# Mutating a nanobody against an Escherichia coli endonuclease

The target is an uncharacterized endonuclease from Escherichia coli O157:H7.

Target sequence: DIHGRVVRVLDGDTIEVMDSRKAVRIRLVNIDAPEKKQDYGRWSTDMMKSLVAGKTVTVTYFQRDRYGRMLGQVYAPDGMNVNQFMVRAGAAWVYEQYNTDPVLPVLQNEARQQKRGLWSDADPVPPWIWRHRK

Starting nanobody, numbered sequentially along the chain: QVQLVESGGGLVQAGGSLRLSCAASGFTDRILEMGWYRQAPGKQRELVAAITNLGSKRYADFVEGRFTISRGNAKNTVYLQMNSLSVEDTAVYYCATLSVGVRGGLFSYWGQGTQVTVSS

Modelled complex:
Amino acid sequence: DIHGRVVRVLDGDTIEVMDSRKAVRIRLVNIDAPEKKQDYGRWSTDMMKSLVAGKTVTVTYFQRDRYGRMLGQVYAPDGMNVNQFMVRAGAAWVYEQYNTDPVLPVLQNEARQQKRGLWSDADPVPPWIWRHRK
Amino acid sequence: QVQLVESGGGLVQAGGSLRLSCAASGFTDRILEMGWYRQAPGKQRELVAAITNLGSKRYADFVEGRFTISRGNAKNTVYLQMNSLSVEDTAVYYCATLSVGVRGGLFSYWGQGTQVTVSS
């Protein structure tokens, strides 16, 4: 596990955590946050910043994706599962095709039914679709 | 304990302006976002505008640039400046917060609402 201070929040699904004397870029596994220029992108980033910026987090489950990014599950100091919270709050989508956490689809459905965050939009566009429109 | 106090509602002629205020107090949870919602008779409550504790804003499509949400200098205070009002804006306007508690509990708190009535 990595136990380290979050030194940077890049967006709603990517942070940098100090591991000893190196900042390690962590991509939150199983979720995909709206892109910065996408609707709700800055909102999602603000949610992540509010949860973890400057705080000591625990990162588990280290894998690399096809782009070489370090994937992980992030826990806030109080033990909150941040990956799950982002989905529950409507701040990120579940990557259904690659998802390994069976709780995430349930939380996404709850967020959709309650029209939380990005789900308050009548026609939300998944980030992986939005990225390919360019 | 937790209080959301709205003010600034009232009767206004079409084309006119109103400024709503909301102050939140008594919170032990972290407030992530404050916002305004409205409910007209016979309709569902709908988002009008919201602003995060870090300043990012979001607006419903029907606002069409007419309303502006902002944070006040006082902690946990937000305003909704409403311009170019029309009869369709007549509704009860509610201040609401989105908060996170211990272990990631997600809570919304609501004010009592303030009536906005737009006359033709």

Every structure and outcome here is a computed prediction, not a measurement.

Trial 1. The grip of the K57I/L98I/V100L variant on the target is predicted to loosen greatly relative to the starting design, which remains the parent. In CDR3, L100 adds target L51 to its contact with F85, while I98 still only grazes target W43 and CDR2 position 57 stays unengaged. In CDR1, L32 loses target F85 and R30 loses its hydrogen bond to the target's S50 backbone, so the longer leucine may displace its neighbors.

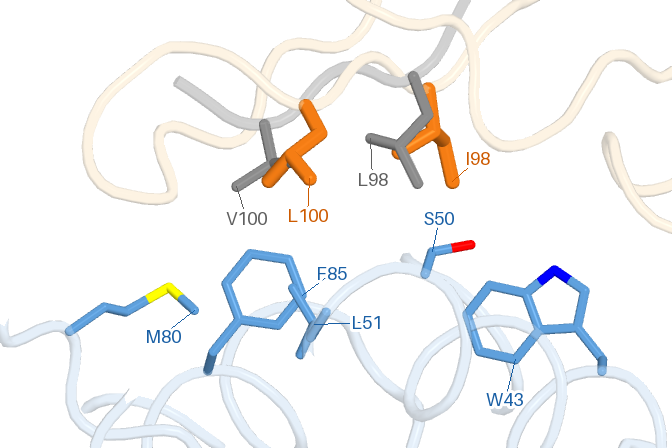
V100L and L98I near target W43, L51 and F85, with old side chains gray, new ones orange and target residues blue. The close-ups each come from a single predicted structure, whose polar contacts are dashed; some don't hold up in repeat predictions, and the text doesn't count them.

Trial 2. Taken together, R30T, V102H and R103N appear to disfavor predicted binding. T30 removes a positive charge near target K55 but gives up the bond to S50. In CDR3, H102 settles against target D78, while position 103 loses its backbone hydrogen bond to that residue. The lost bonds may outweigh the relief of repulsion.

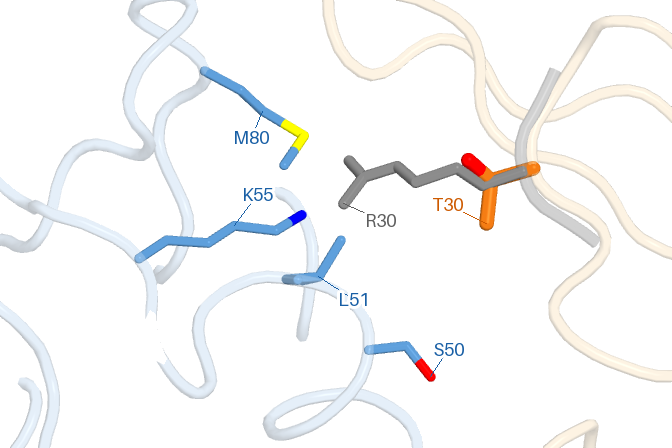
R30T near target S50, L51, K55 and M80.

Trial 3. The R58K/L98I/L106F variant's predicted affinity rises above the parent's, and it becomes the new parent. In CDR3, F106 keeps leucine's target partners F85, R88, A89 and R116, and I98 now reaches A89 and R116. An aromatic ring plausibly suits this patch, since it can lie against both nonpolar groups and arginines. Binder framework residues also join in: Y37 bonds to the target's K115 backbone and L47 meets target S120. Some contacts go, including the hydrogen bond from CDR2 position 58 to S120, and no single mutation can take the credit.

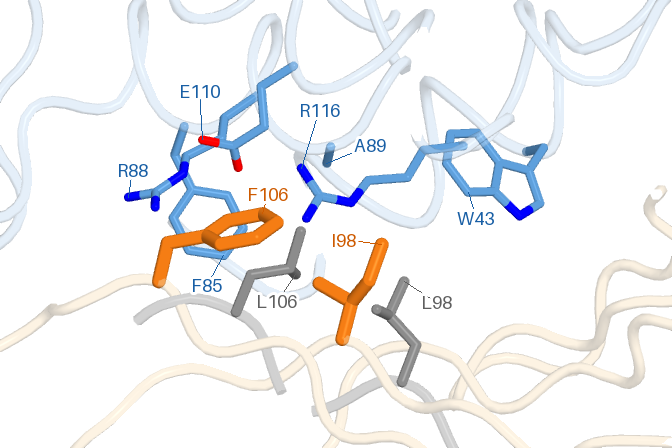
L106F and L98I near target F85, R88, A89 and R116.

Trial 4. The modelled grip of the V100L/G101S/F106L variant loosens greatly. No reliable binding arrangement emerges, so only the old contacts offer clues. Binder V100 and F106 both rest on target F85 in the parent, and changing them together may spoil that fit. Replacing glycine 101 could also restrict CDR3.

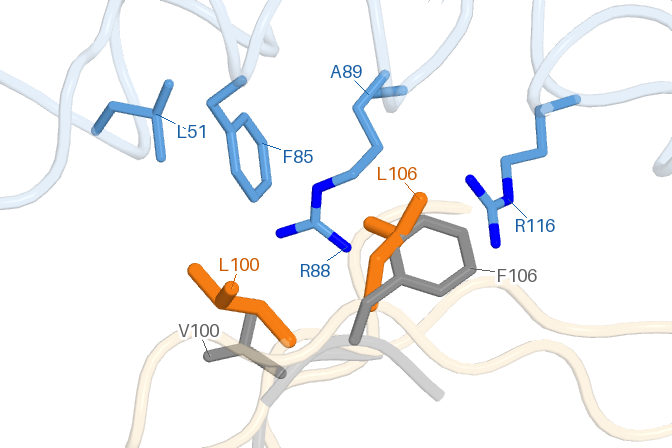
F106L and V100L near target L51, F85 and R116, with the parent overlaid on the new pose.

Trial 5. As a set, K58R, I98E and F106L appear to strongly disfavor predicted binding, and the nanobody's placement becomes uncertain. Glutamate puts a charge where isoleucine lay against target A89 and R116. Burying it could be costly even beside an arginine, though the ring at binder position 106 disappears too.

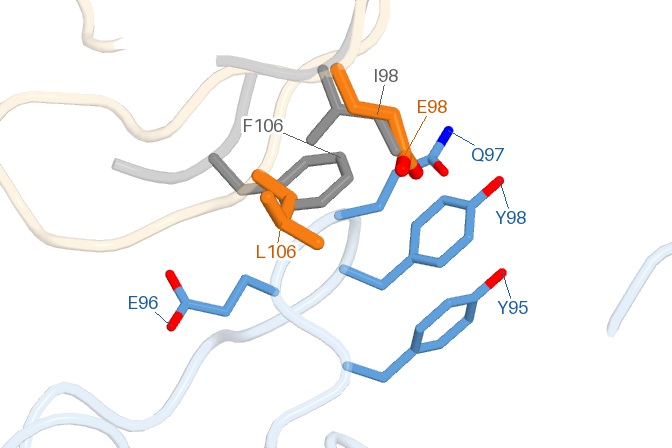
F106L and I98E with target Y95, E96, Q97 and Y98, the parent overlaid on the new pose.

Trial 6. The K57I/K58R/R103S variant's predicted affinity edges slightly above the parent's, and all three mutations carry forward. Binder R58 lies against target W43 as well as Y40, perhaps because arginine's flat end suits aromatic rings. I57 has no lasting contact, and S103 only brushes target D78, as the arginine did.

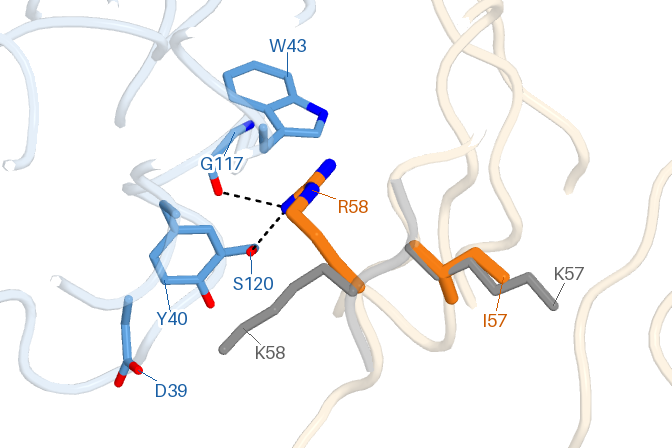
K58R and K57I near target D39, Y40 and W43.

Trial 7. The grip of the R58Y/G104H/G105F variant is expected to loosen sharply, and its position on the target is unresolved. Tyrosine replaces the arginine lying on target Y40 and W43. The two CDR3 glycines hardly meet the target in the parent, but may allow a turn that bulky residues cannot make.

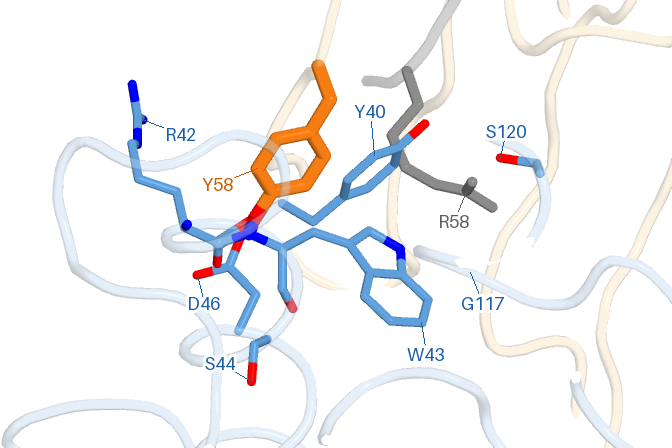
R58Y near target Y40, R42, W43 and S120.

Trial 8. Together, I98R, S103G and F106L appear to weigh heavily against predicted binding. Binder R98 loses isoleucine's packing on target A89 and only skims R116 and G117, perhaps repelled by R116. L106 lacks the ring's contact with target R88, and binder Y37 releases target K115. A new backbone bond from G103 to target D78 does not compensate.

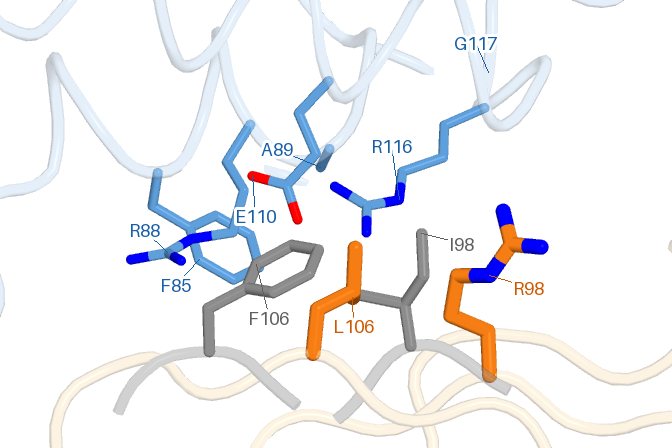
F106L and I98R near target R88, A89, R116 and G117.

Trial 9. The I57K/V100I/F106L variant's computed affinity sinks far below the parent's. Binder position 57 remains unengaged, and I100 keeps target F85 but loses M80. L106 touches the same residues as phenylalanine, yet binder I98 leaves target A89 and binder Y37 leaves target K115. A side chain can apparently keep its partners while the surrounding fit deteriorates.

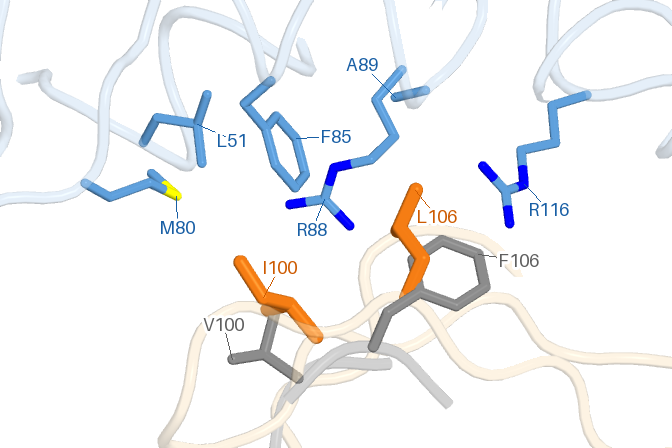
F106L and V100I near target M80, F85 and A89, with the parent overlaid on the new pose.

Trial 10. The predicted grip of the S99L/S103G/F106L variant loosens. In CDR3, L99 loses serine's faint touch on target F85, G103 bonds to target D78, and L106 keeps the ring's partners. Binder R30 trades its bond to target S50 for a salt bridge with D78. These gains seem insufficient to offset binder Y37 losing its bond to target K115 and binder E33 its packing on target W43.

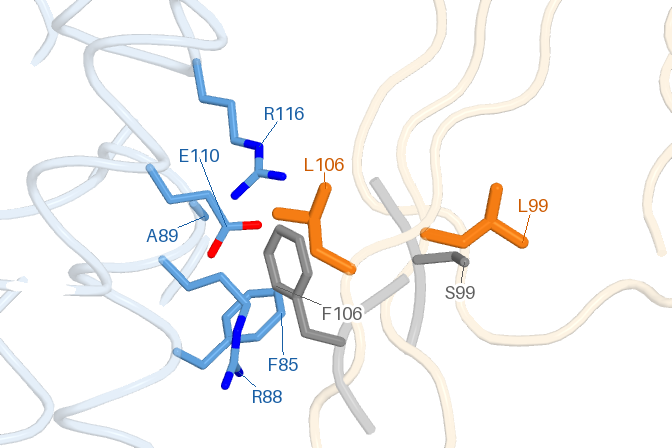
F106L and S99L near target F85, R88, A89 and R116.

Trial 11. In combination, S99A, F106L and F107Y appear to strongly disfavor modelled binding. Neither A99 nor Y107 in CDR3 holds a target contact, and L106 stays on the same patch. As in trial 9, binder I98 loses target A89 and binder Y37 loses target K115. This points toward the shared F106L without isolating it.

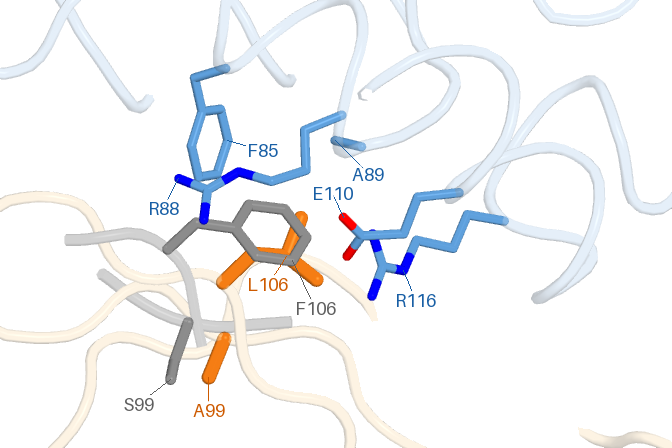
F106L and S99A near target F85, R88, A89 and R116.

Trial 12. The L54N/F106W/S108E variant's expected affinity falls far below the parent's. In CDR2, N54 keeps leucine's packing and adds hydrogen bonds to target S50 and the D46 backbone. In CDR3, however, W106 loses target R88, and E108 forms no salt bridge with target R116, which serine grazed. Binder Y37 also detaches, so tryptophan may be too large to preserve the fit.

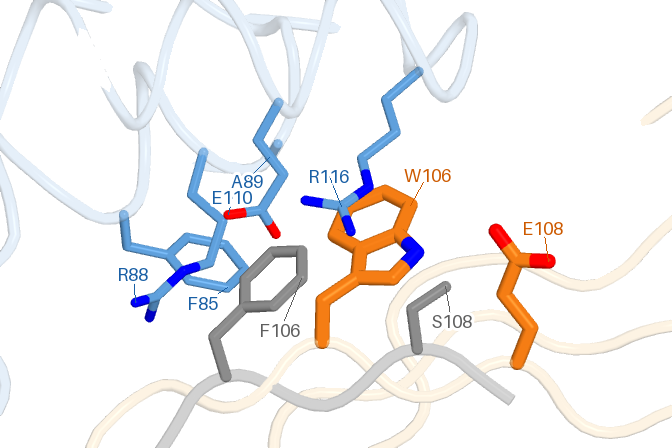
F106W and S108E near target F85, R88, E110 and R116.

Trial 13. The computed grip of the S56L/R58F/F106L variant loosens greatly, leaving no trustworthy pose. In the parent, CDR2 residue S56 bonds to target D46 through both backbone and side chain, and leucine has no hydroxyl to offer. The charge at binder position 58 and the ring at 106 also go, so the cause is ambiguous.

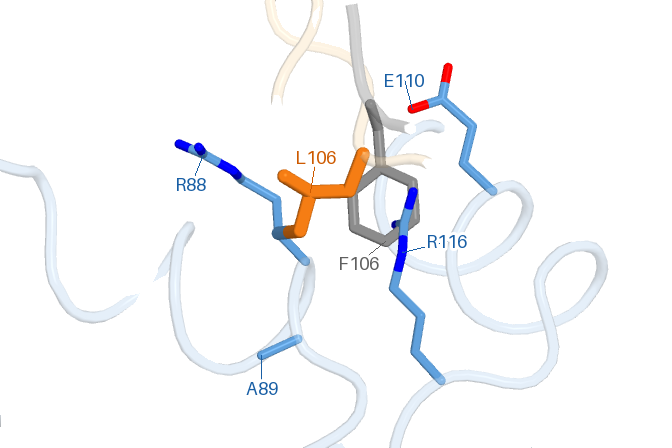
F106L near target R88, A89, E110 and R116, with the parent overlaid on the new pose.

Trial 14. Taken together, D29S, T52M and R58K appear to favor predicted binding, and this variant becomes the parent. In CDR2, M52 gives up threonine's hydrogen bond to target D46 but packs against M47 as well as W43 and D46. Its flexible, nonpolar chain may mold to this helix. K58 keeps target Y40 and W43 and adds a salt bridge to D39, while CDR1 position 29 stays out of contact. Either gain could offset binder L32 leaving target M47 and binder S56 losing its backbone bond to target D46.

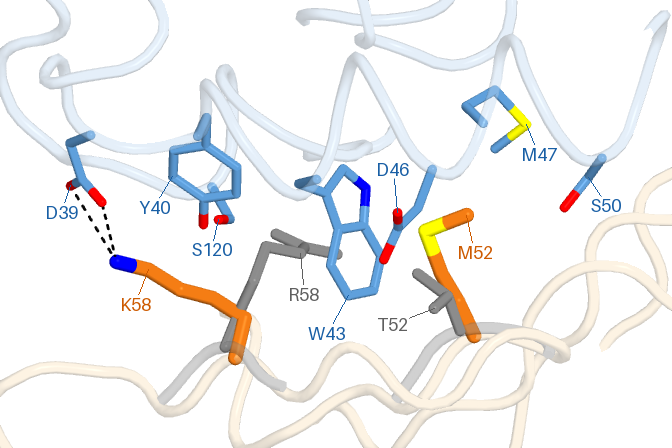
R58K and T52M near target D39, Y40, W43, D46 and M47.

Trial 15. The M52V/N53H/I98L variant's predicted affinity drops far below the parent's, and no dependable complex emerges. Valine lacks methionine's reach toward target M47, and histidine may not reproduce the hydrogen bond from binder N53 to target S50. Leucine also alters the branching of a side chain that rested on target F85, A89 and R116.

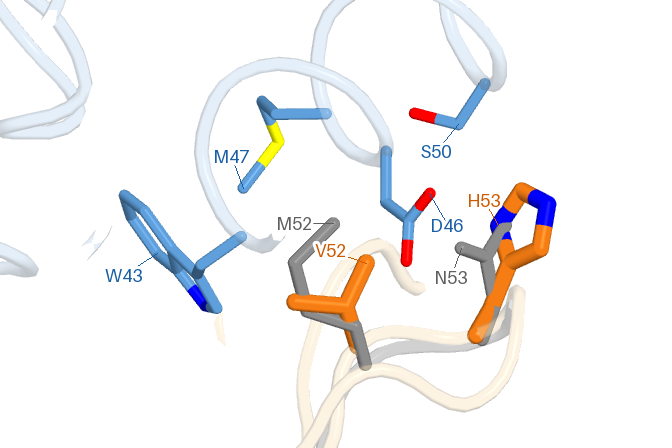
M52V and N53H near target W43, D46, M47 and S50.

Trial 16. The grip of the L54A/S56L/F106L variant is predicted to loosen greatly. Its new contacts cannot be assigned with confidence. Alanine trims a side chain that covered target D46, K49 and S50, while the hydroxyl bonded to D46 and the ring at binder position 106 vanish. Both CDR2 and CDR3 plausibly lose their footing.

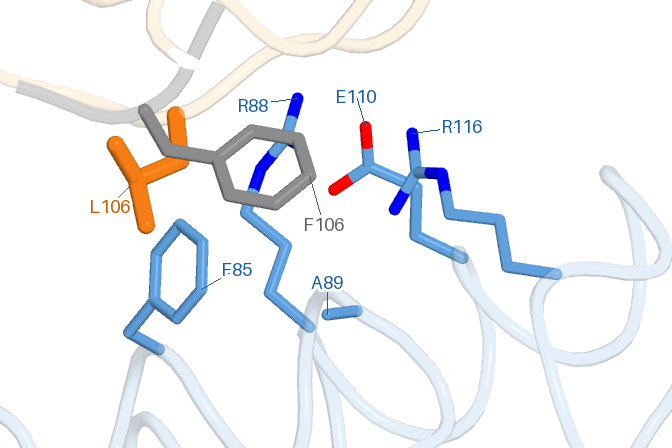
F106L near target F85, R88, A89 and R116.

Trial 17. As a group, R30W, S56R and G104W appear to strongly disfavor computed binding, with no clear placement for the nanobody. They replace residues bonded to target S50 and D46, along with a glycine skimming target D78, M80 and F85. Lost bonds and crowding are both possible causes.

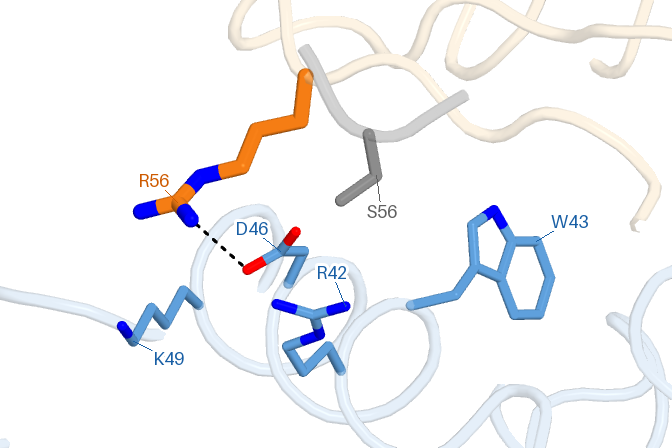
S56R near target R42, W43, D46 and K49.

Trial 18. The A50Y/M52L/F106Y variant's modelled affinity sinks far below the parent's. In CDR2, Y50 keeps target W43 and gains a hydrogen bond to D46, but L52 loses target W43 and M47. Y106 retains phenylalanine's partners. The nanobody shifts and its Y37 leaves target K115, perhaps to make room for the ring at 50 or the hydroxyl at 106.

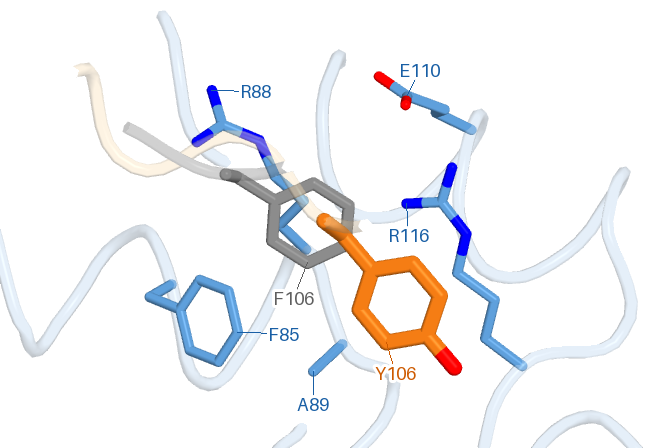
F106Y near target F85, R88, A89 and R116.

Trial 19. The predicted grip of the I57K/K58R/I98L variant loosens greatly. Binder K57 loses a faint touch on target W43, and R58 exchanges the salt bridge to target D39 for hydrogen bonds to G117 and S120. L98 gives up packing on target F85, A89 and R116, merely brushing M47 and A89. Binder Y37 detaches even with F106 present, suggesting that the ring alone cannot maintain this fit.

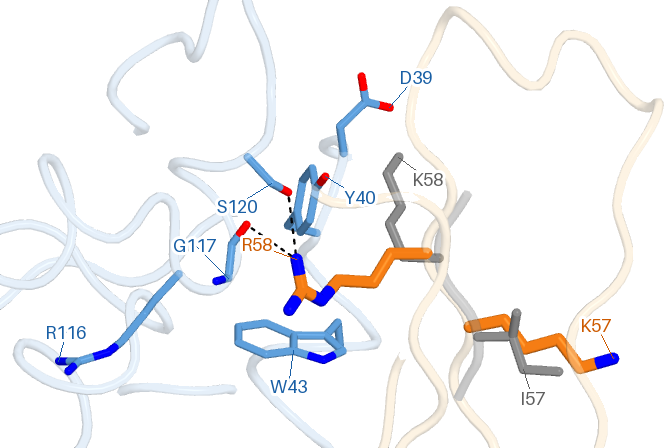
K58R and I57K near target D39, W43, G117 and S120.

The best design comes from trial 14. It carries D29S, T52M, K57I, R58K, L98I, R103S and L106F, and is predicted to bind far better than the start, with a confidently modelled interface.

Final sequence: QVQLVESGGGLVQAGGSLRLSCAASGFTSRILEMGWYRQAPGKQRELVAAIMNLGSIKYADFVEGRFTISRGNAKNTVYLQMNSLSVEDTAVYYCATISVGVSGGFFSYWGQGTQVTVSS

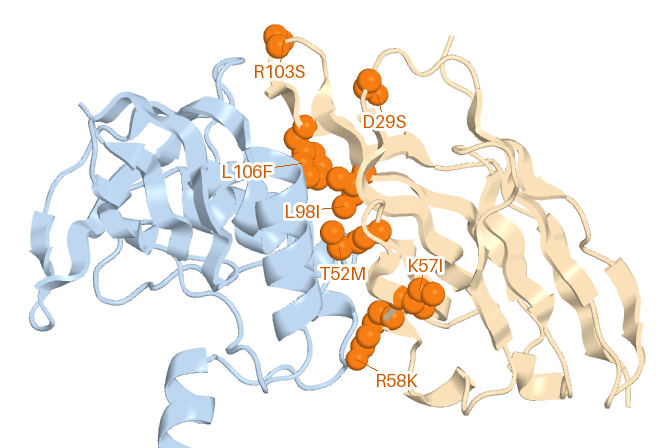
The final complex, with the target pale blue, the binder pale orange and side chains that differ from the start as orange spheres.

The predictions favor a binder that holds two patches, although every preference is inferred from grouped mutations. Around target F85, R88, A89 and R116, they favor closely fitted nonpolar CDR3 side chains: phenylalanine at 106, isoleucine at 98 and valine at 100. F106 and I98 together accompany the hydrogen bond from framework Y37 to target K115.

Along target D39 to S50, they favor a CDR2 with small alanine at 50, flexible methionine at 52, leucine at 54, and hydrogen-bonding asparagine and serine at 53 and 56. Position 58 suits a positive side chain: arginine and lysine both appear in improvements, and lysine pairs with target D39 in the final design. In CDR1, R30 adds a bond to the target's S50 backbone.

The predictions disfavor variants with leucine, tyrosine or tryptophan at binder position 106, leucine or a charge at 98, an aromatic ring at 58, or added bulk at 50, 56 and 104. Extra hydrogen bonds do not appear to rescue a design that loses the packing around CDR3 and Y37.